Student: How can a nanobody grip a mostly helical surface where hydrophobic side chains lie among acids and bases? It has to cover the greasy parts without burying a charge that has no partner. The target is a DUF222 domain-containing protein from Bdellovibrionales, possibly just one domain of it.

Target sequence: MNYQTTSCTLARLGSLSDSALLENTQTLVKQERELLTEILHHLKEIENRRLFSSLGYKSLFDYAVKHLQYSEDQAARRISAMKLLKELPEIEEKIELGSLTLANLSMA

Starting nanobody: QVQLVESGGGLVQAGGSLRLSCTASGYTSNINLMAWYRQAPGKERELVAAILMDGTTVYADSVKGRFTISRDNTKNTVSLQMDSLKPEDTAVYYCNALRFDPSAYELFDFWGQGTQVTVSS

In silico complex, binder last:
Amino acid sequence: MNYQTTSCTLARLGSLSDSALLENTQTLVKQERELLTEILHHLKEIENRRLFSSLGYKSLFDYAVKHLQYSEDQAARRISAMKLLKELPEIEEKIELGSLTLANLSMA
Amino acid sequence: QVQLVESGGGLVQAGGSLRLSCTASGYTSNINLMAWYRQAPGKERELVAAILMDGTTVYADSVKGRFTISRDNTKNTVSLQMDSLKPEDTAVYYCNALRFDPSAYELFDFWGQGTQVTVSS
């Protein structure tokens, strides 16, 4: 484990100007959204190949929870978004820009 | 089991309007979204509109501004208001629901039987 990574991060953040800190935070959130759309594409391909079944899981949902360590709510939201993204590829930009979020997809 | 029943299809002239309805019955808890799809002859089925449980809506670009999806939670009914209809909108329209089944530990799609919409020029 690299304990210095956390300590170096805190020292680096403390030296940032207010504007740099705000800009960096927005950039990181944008990158997180881009990783999300990439995960959704990977889940769709895993479903297409039925790789969850080859790994011994009973469903894509089961794979997402037990293999990928998502909560049930996180898995349901991602699988729902994956299905919408397949049908409407134009929503990928909406997800990456934050105008359509996983908070809109929930399991009650 | 979720059962979906569509109604409201028919024949209409271009520029006209129709309102489709879909009523869900059976185990209607845990529905994550409801949607309308359509399939024209010789074409693949395509998503037209979806509505999430919090009321957020998503539309295909081809219908944006002309179609409105809405939900009546007290009746478990989703509706599609279709205005400014074009001959290109001619298709069988299907209601869809995506539901989590705790017993099966899986998300399932449920489909209605479809309702025909025909738009004449």

Tutor: All structures and binding effects here are computed estimates, untested by experiment. Residues are numbered sequentially along each chain, without an antibody numbering scheme.

Student: What does F100L do in the binder's CDR3?

Tutor: It is expected to enhance affinity and becomes the working design. Phenylalanine touches target F61 and M107, while leucine keeps only F61. Binder L52 and T56 also lose contact with target N104, so the contacts do not explain the gain.

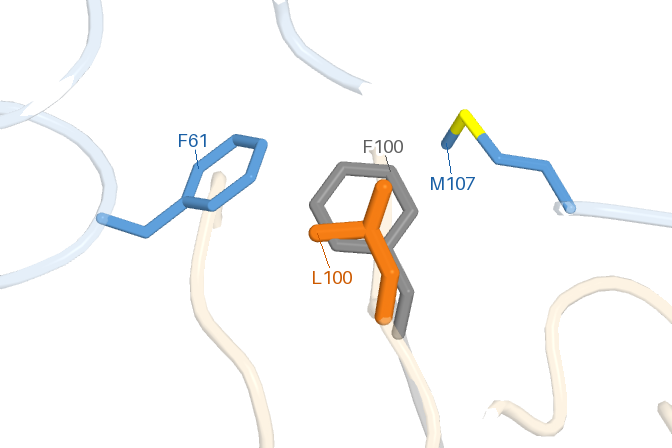
F100L beside target F61 and M107, with the old side chain gray, the new one orange and target residues blue. In every panel, a dashed line is a polar contact in that particular model; only those that persist from model to model count as bonds in the text.

Student: And L52V, in CDR2?

Tutor: It ranks lower, so leucine stays. Binder L52 rests against target L84 and L105, and the valine variant has no reliable placement. A shorter, beta-branched side chain may not reach those leucines.

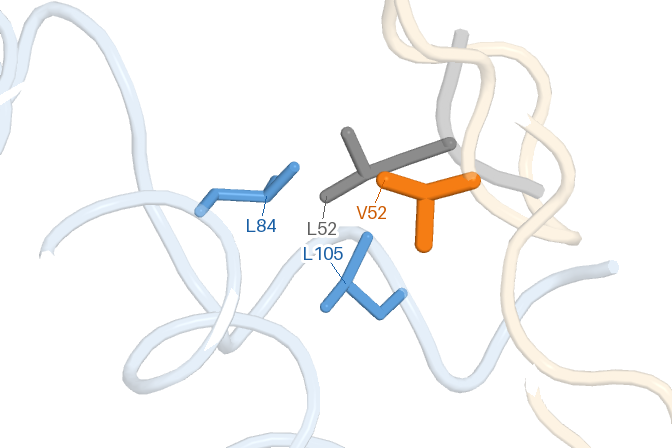
L52V with target L84 and L105.

Student: What about L98Q in CDR3?

Tutor: This variant underperforms in silico and is dropped. Leucine lies against target S80 and K83. Glutamine hydrogen-bonds to S80 but loses K83, and the bond may not repay the cost of stripping water from an amide.

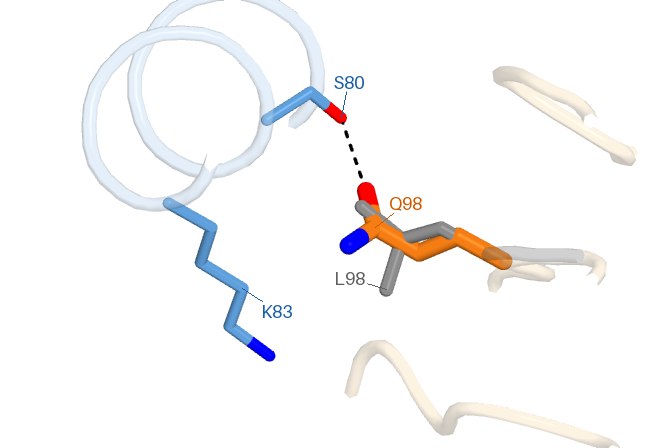
L98Q with target S80 and K83.

Student: How does L98F fare?

Tutor: It ranks far lower and is set aside. Leucine's contacts with target S80 and K83 give way to an uncertain binding arrangement. The ring seems poorly accommodated in this working design.

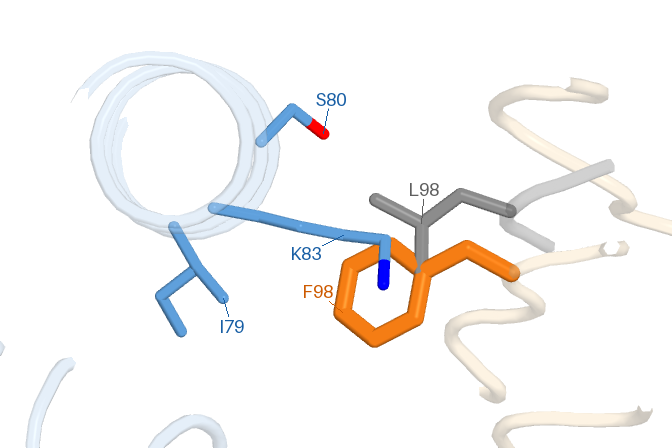
L98F with target I79, S80 and K83.

Student: And L98S?

Tutor: That is expected to reduce affinity greatly, so L98 remains. No dependable complex emerges, but serine probably offers too little nonpolar surface to replace leucine against target S80 and K83.

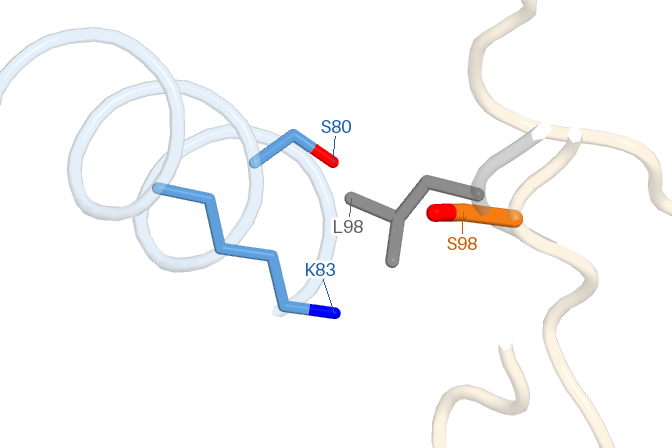
L98S with target S80 and K83.

Student: What happens with D54N+E106N, spanning CDR2 and CDR3?

Tutor: The pair underperforms badly in silico and is discarded. Binder D54 touches target N104, and binder E106 touches target S59. With both acids turned into neutral amides, the nanobody's position is unclear. Losing charge may matter, but neither mutation can be blamed alone.

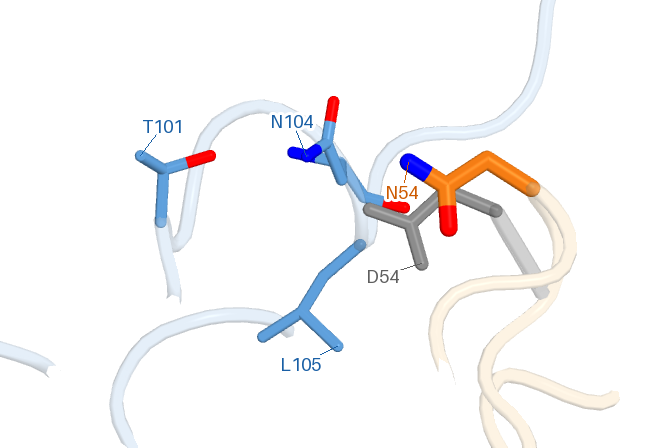
D54N with target T101, N104 and L105.

Student: What about L98P+Y105G, both in CDR3?

Tutor: It ranks far below the working design. Besides binder L98's contacts, the pair removes a tyrosine that lies against target K58, F61, D62, V65 and E72, hydrogen-bonds to E72 and makes a backbone hydrogen bond to S59. The variant cannot be placed reliably. Lost packing or an altered loop shape could be responsible, through either mutation.

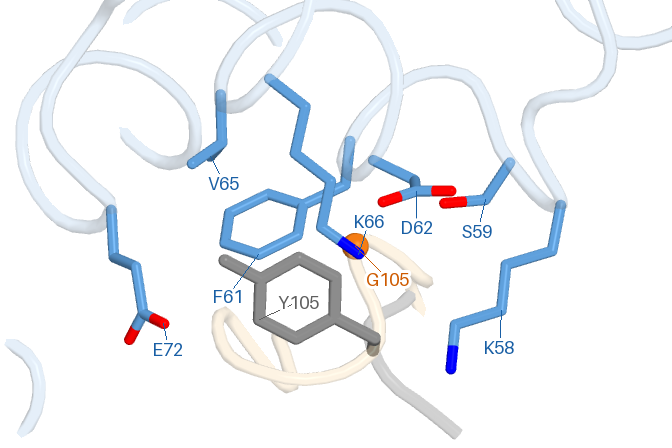
Y105G, laid onto the earlier design's pose, with target residues including S59, F61, D62 and E72.

Student: What does N32Y do in CDR1?

Tutor: It outperforms the working design in silico and is carried forward. Asparagine only grazes target A76 and S80. Tyrosine settles against target A76 and R77 and hydrogen-bonds to D73. A ring with a polar tip plausibly suits this mix of nonpolar surface and charge.

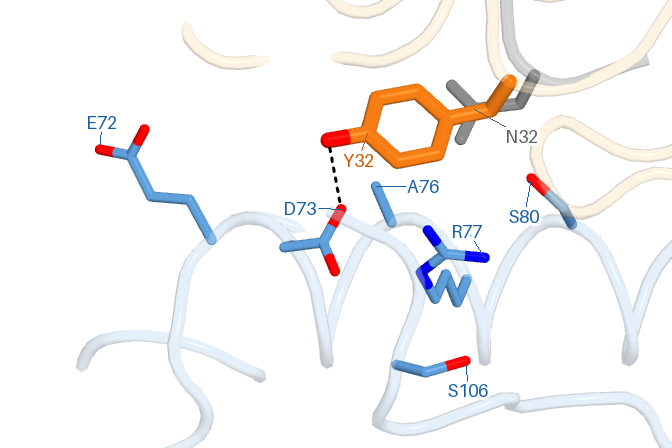
N32Y with target residues including D73, A76, R77 and S80.

Student: And S103R+Y105R in CDR3?

Tutor: The ranking is essentially unchanged, and the pair is not adopted. Either residue at binder position 103 merely brushes target K58. Binder R105 keeps the backbone bond to target S59 and the contact with F61, and forms salt bridges with D62 and E72. Reduced packing and the nearby positive charge of target K66 may offset those bridges.

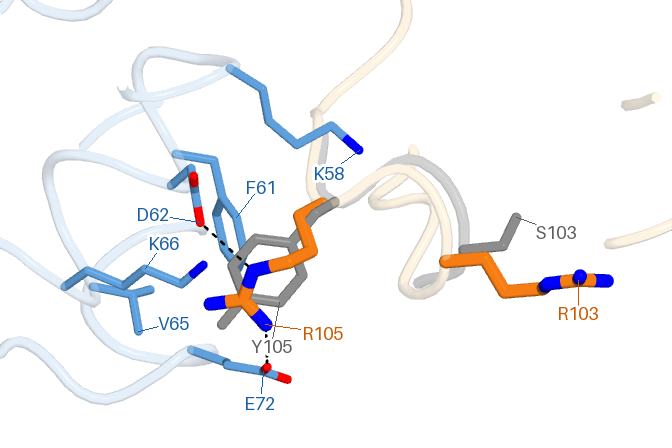
S103R+Y105R with target K58, F61, D62, V65, K66 and E72.

Student: What does L98F do in the present working design?

Tutor: This time it is expected to enhance affinity, and it is kept. Here leucine touches only target S80, whereas phenylalanine spans I79, S80 and K83. Binder framework residue Y37 also gains a hydrogen bond to target K83. Only N32Y separates this from the earlier L98F variant, so Y32 may seat the nanobody in a way that accommodates the ring.

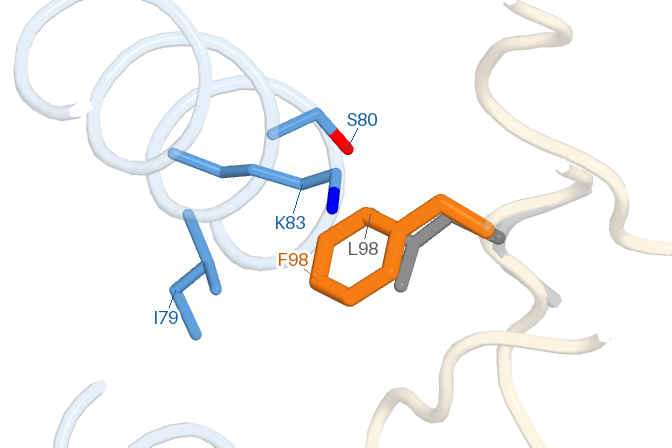
L98F with target I79, S80 and K83.

Student: How about Y105M?

Tutor: It ranks much lower, so tyrosine stays. Binder Y105 contacts target F61, D62 and E72, with hydrogen bonds to E72 and S59, while the methionine variant has no trustworthy pose. Tyrosine and arginine can both donate side-chain hydrogen bonds to this acidic patch. Methionine cannot, which may be the difference.

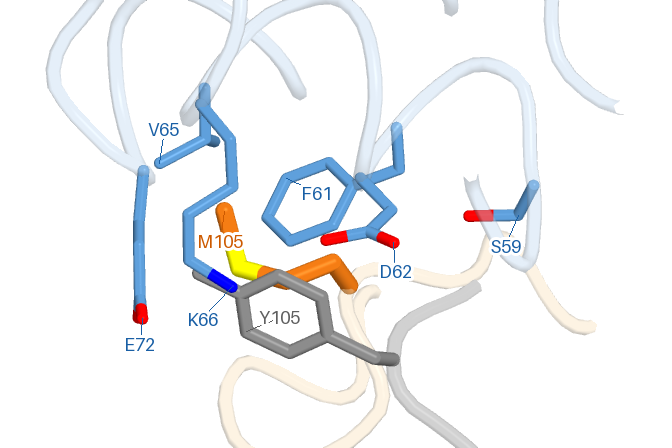
Y105M, laid onto the earlier design's pose, with target residues including S59, F61, D62 and E72.

Student: And Y32L+Y59G, in CDR1 and CDR2?

Tutor: Together they are expected to reduce affinity sharply and are rejected. Leucine cannot reproduce the hydrogen bond from binder Y32 to target D73. Binder Y59 hardly meets target L88 and E90, though glycine there might loosen the nanobody itself. The resulting complex is uncertain, and the two effects cannot be separated.

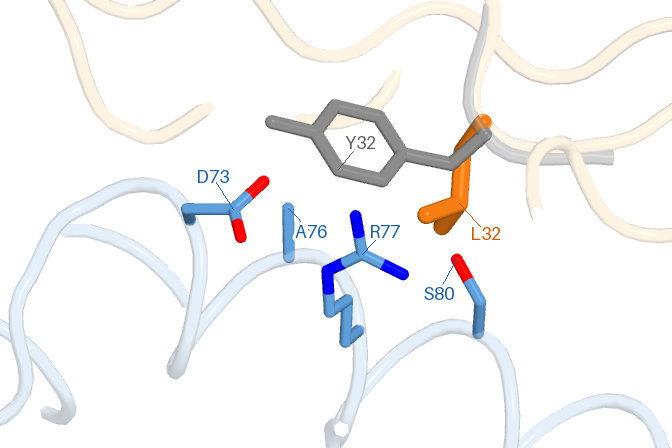
Y32L, laid onto the earlier design's pose, with target D73, A76, R77 and S80.

Student: What about Y32F alone?

Tutor: It underperforms by a wide margin in silico, and Y32 is retained. Phenylalanine still has a ring to offer target A76 and R77, but lacks the hydroxyl that bonds to D73, and no convincing pose results. Since nothing else changes, that hydrogen bond looks important.

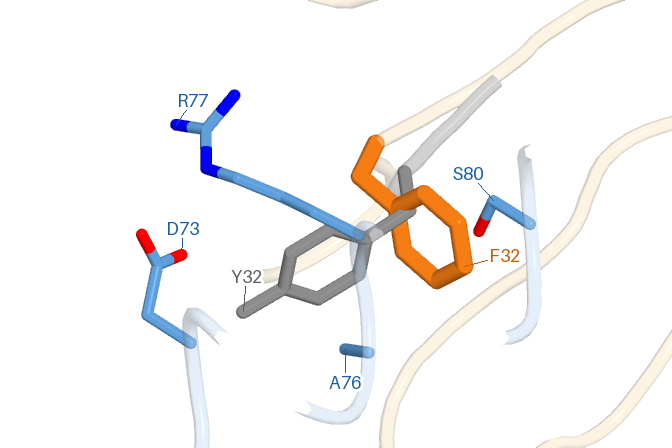
Y32F, laid onto the earlier design's pose, with target D73, A76, R77 and S80.

Student: What comes of T56Q+L107M, in CDR2 and CDR3?

Tutor: The pair ranks higher and joins the working design. Binder Q56 keeps threonine's contact with target L100 and adds a hydrogen bond to the backbone of target T101. Binder M107 covers target F61, A76 and I79, just as leucine does. Glutamine's reach, methionine's flexibility or both could account for the gain.

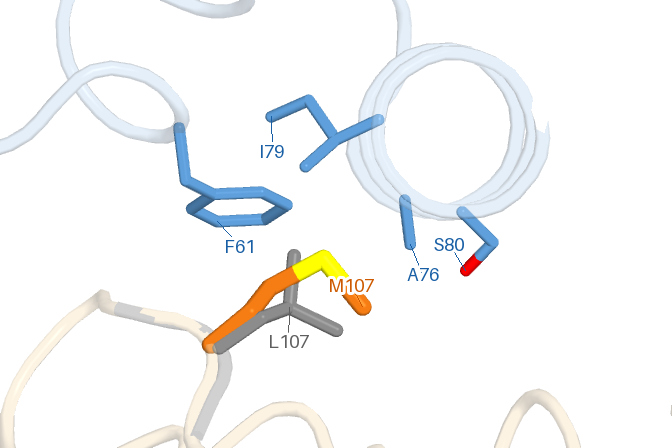
L107M with target F61, A76, I79 and S80.

Student: And S103T in CDR3?

Tutor: It is expected to reduce affinity substantially, so serine stays. Serine skims target K58, while threonine has no consistent partner. Elsewhere, binder Y32 loses target D73 and R77, and binder L33 loses target S80. Binder D54 gains a salt bridge with target R77, and binder L100 and P102 reach target A76 and E72, respectively. The added methyl group seems to shift the interface at CDR1's expense.

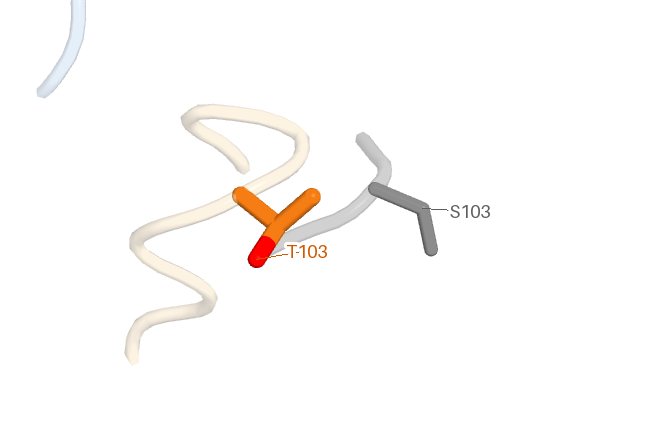
S103T, with the old binder laid onto the new pose and no target residue near enough to draw.

Student: What about its neighbor, A104N?

Tutor: That variant ranks lower and is not kept. Alanine's faint contact with target K58 becomes a backbone hydrogen bond. Binder D54 pairs with target R77, and binder L100 meets target A76 and I79. Yet binder Y32 and L33 lose the same contacts as with S103T, which apparently outweighs the additions.

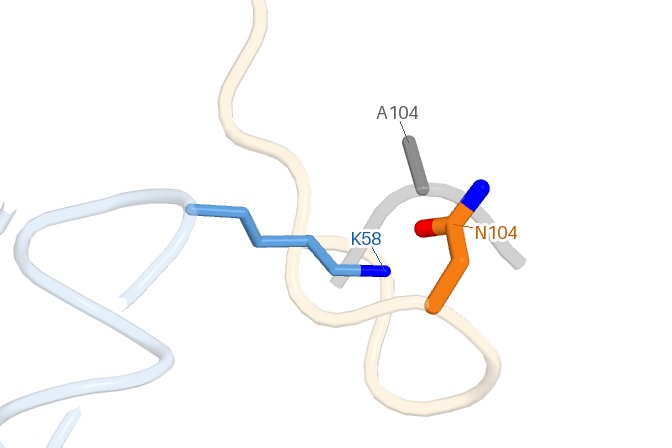
A104N with target K58.

Student: What does D54I do in CDR2?

Tutor: It underperforms heavily in silico, leaving D54 in place. Aspartate only lightly touches target R77 and T101, and the isoleucine variant's placement is unresolved. Such slight contacts explain little, though a hydrophobic residue may be unsuitable at this spot in the loop.

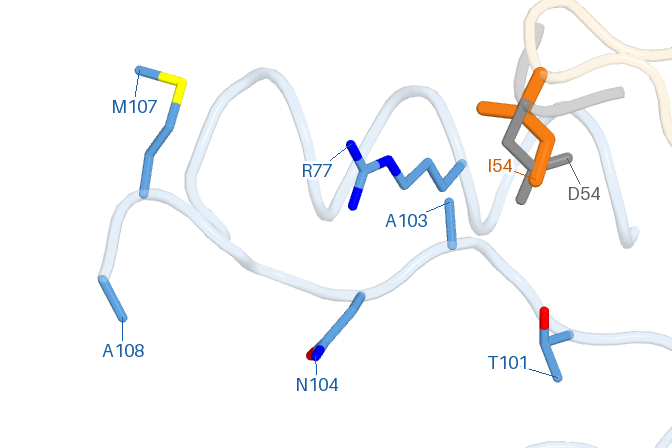
D54I with target residues including R77, T101 and N104.

Student: Which design ranks highest overall?

Tutor: The one carrying N32Y+T56Q+L98F+F100L+L107M. It ranks far above the start, and its interface is predicted with confidence.

Its sequence: QVQLVESGGGLVQAGGSLRLSCTASGYTSNIYLMAWYRQAPGKERELVAAILMDGQTVYADSVKGRFTISRDNTKNTVSLQMDSLKPEDTAVYYCNAFRLDPSAYEMFDFWGQGTQVTVSS

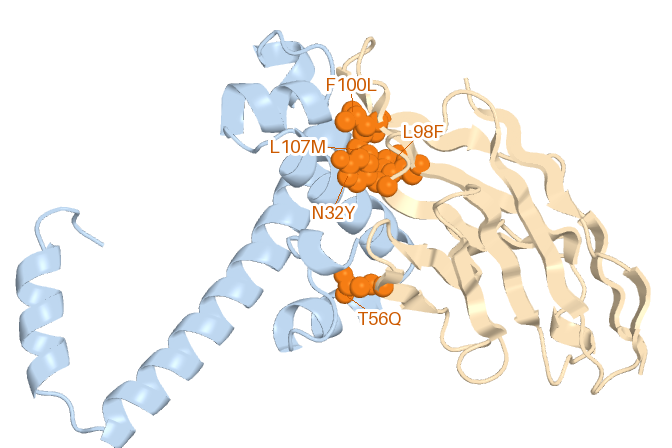
The final complex, with the target pale blue, the binder pale orange and side chains that differ from the start as orange spheres.

Student: So what does this target want from a binder?

Tutor: The predictions favor a nonpolar center with polar anchors around it. In CDR3, F98 covers target I79, S80 and K83, though it is favored only with Y32 present. Binder L100 and M107 supply aliphatic contact around target F61. Binder L33, L47, L52 and V58 cover the patch around target L84 and L88, but among these only position 52 is varied.

For anchors, they favor tyrosine at binder position 32, with its hydroxyl on target D73, and a large hydrogen-bond donor at 105 facing target E72. Tyrosine serves there, and arginine is comparable alongside S103R. Binder Q56, favored together with M107, reaches the target backbone, while binder Y37 and D109 hold target K83.

They disfavor small or polar residues at binder position 98, valine at 52, methionine at 105 and isoleucine in place of D54. They also argue against mutations at 103 and 104 that pull Y32 away from target D73, even when new contacts form elsewhere.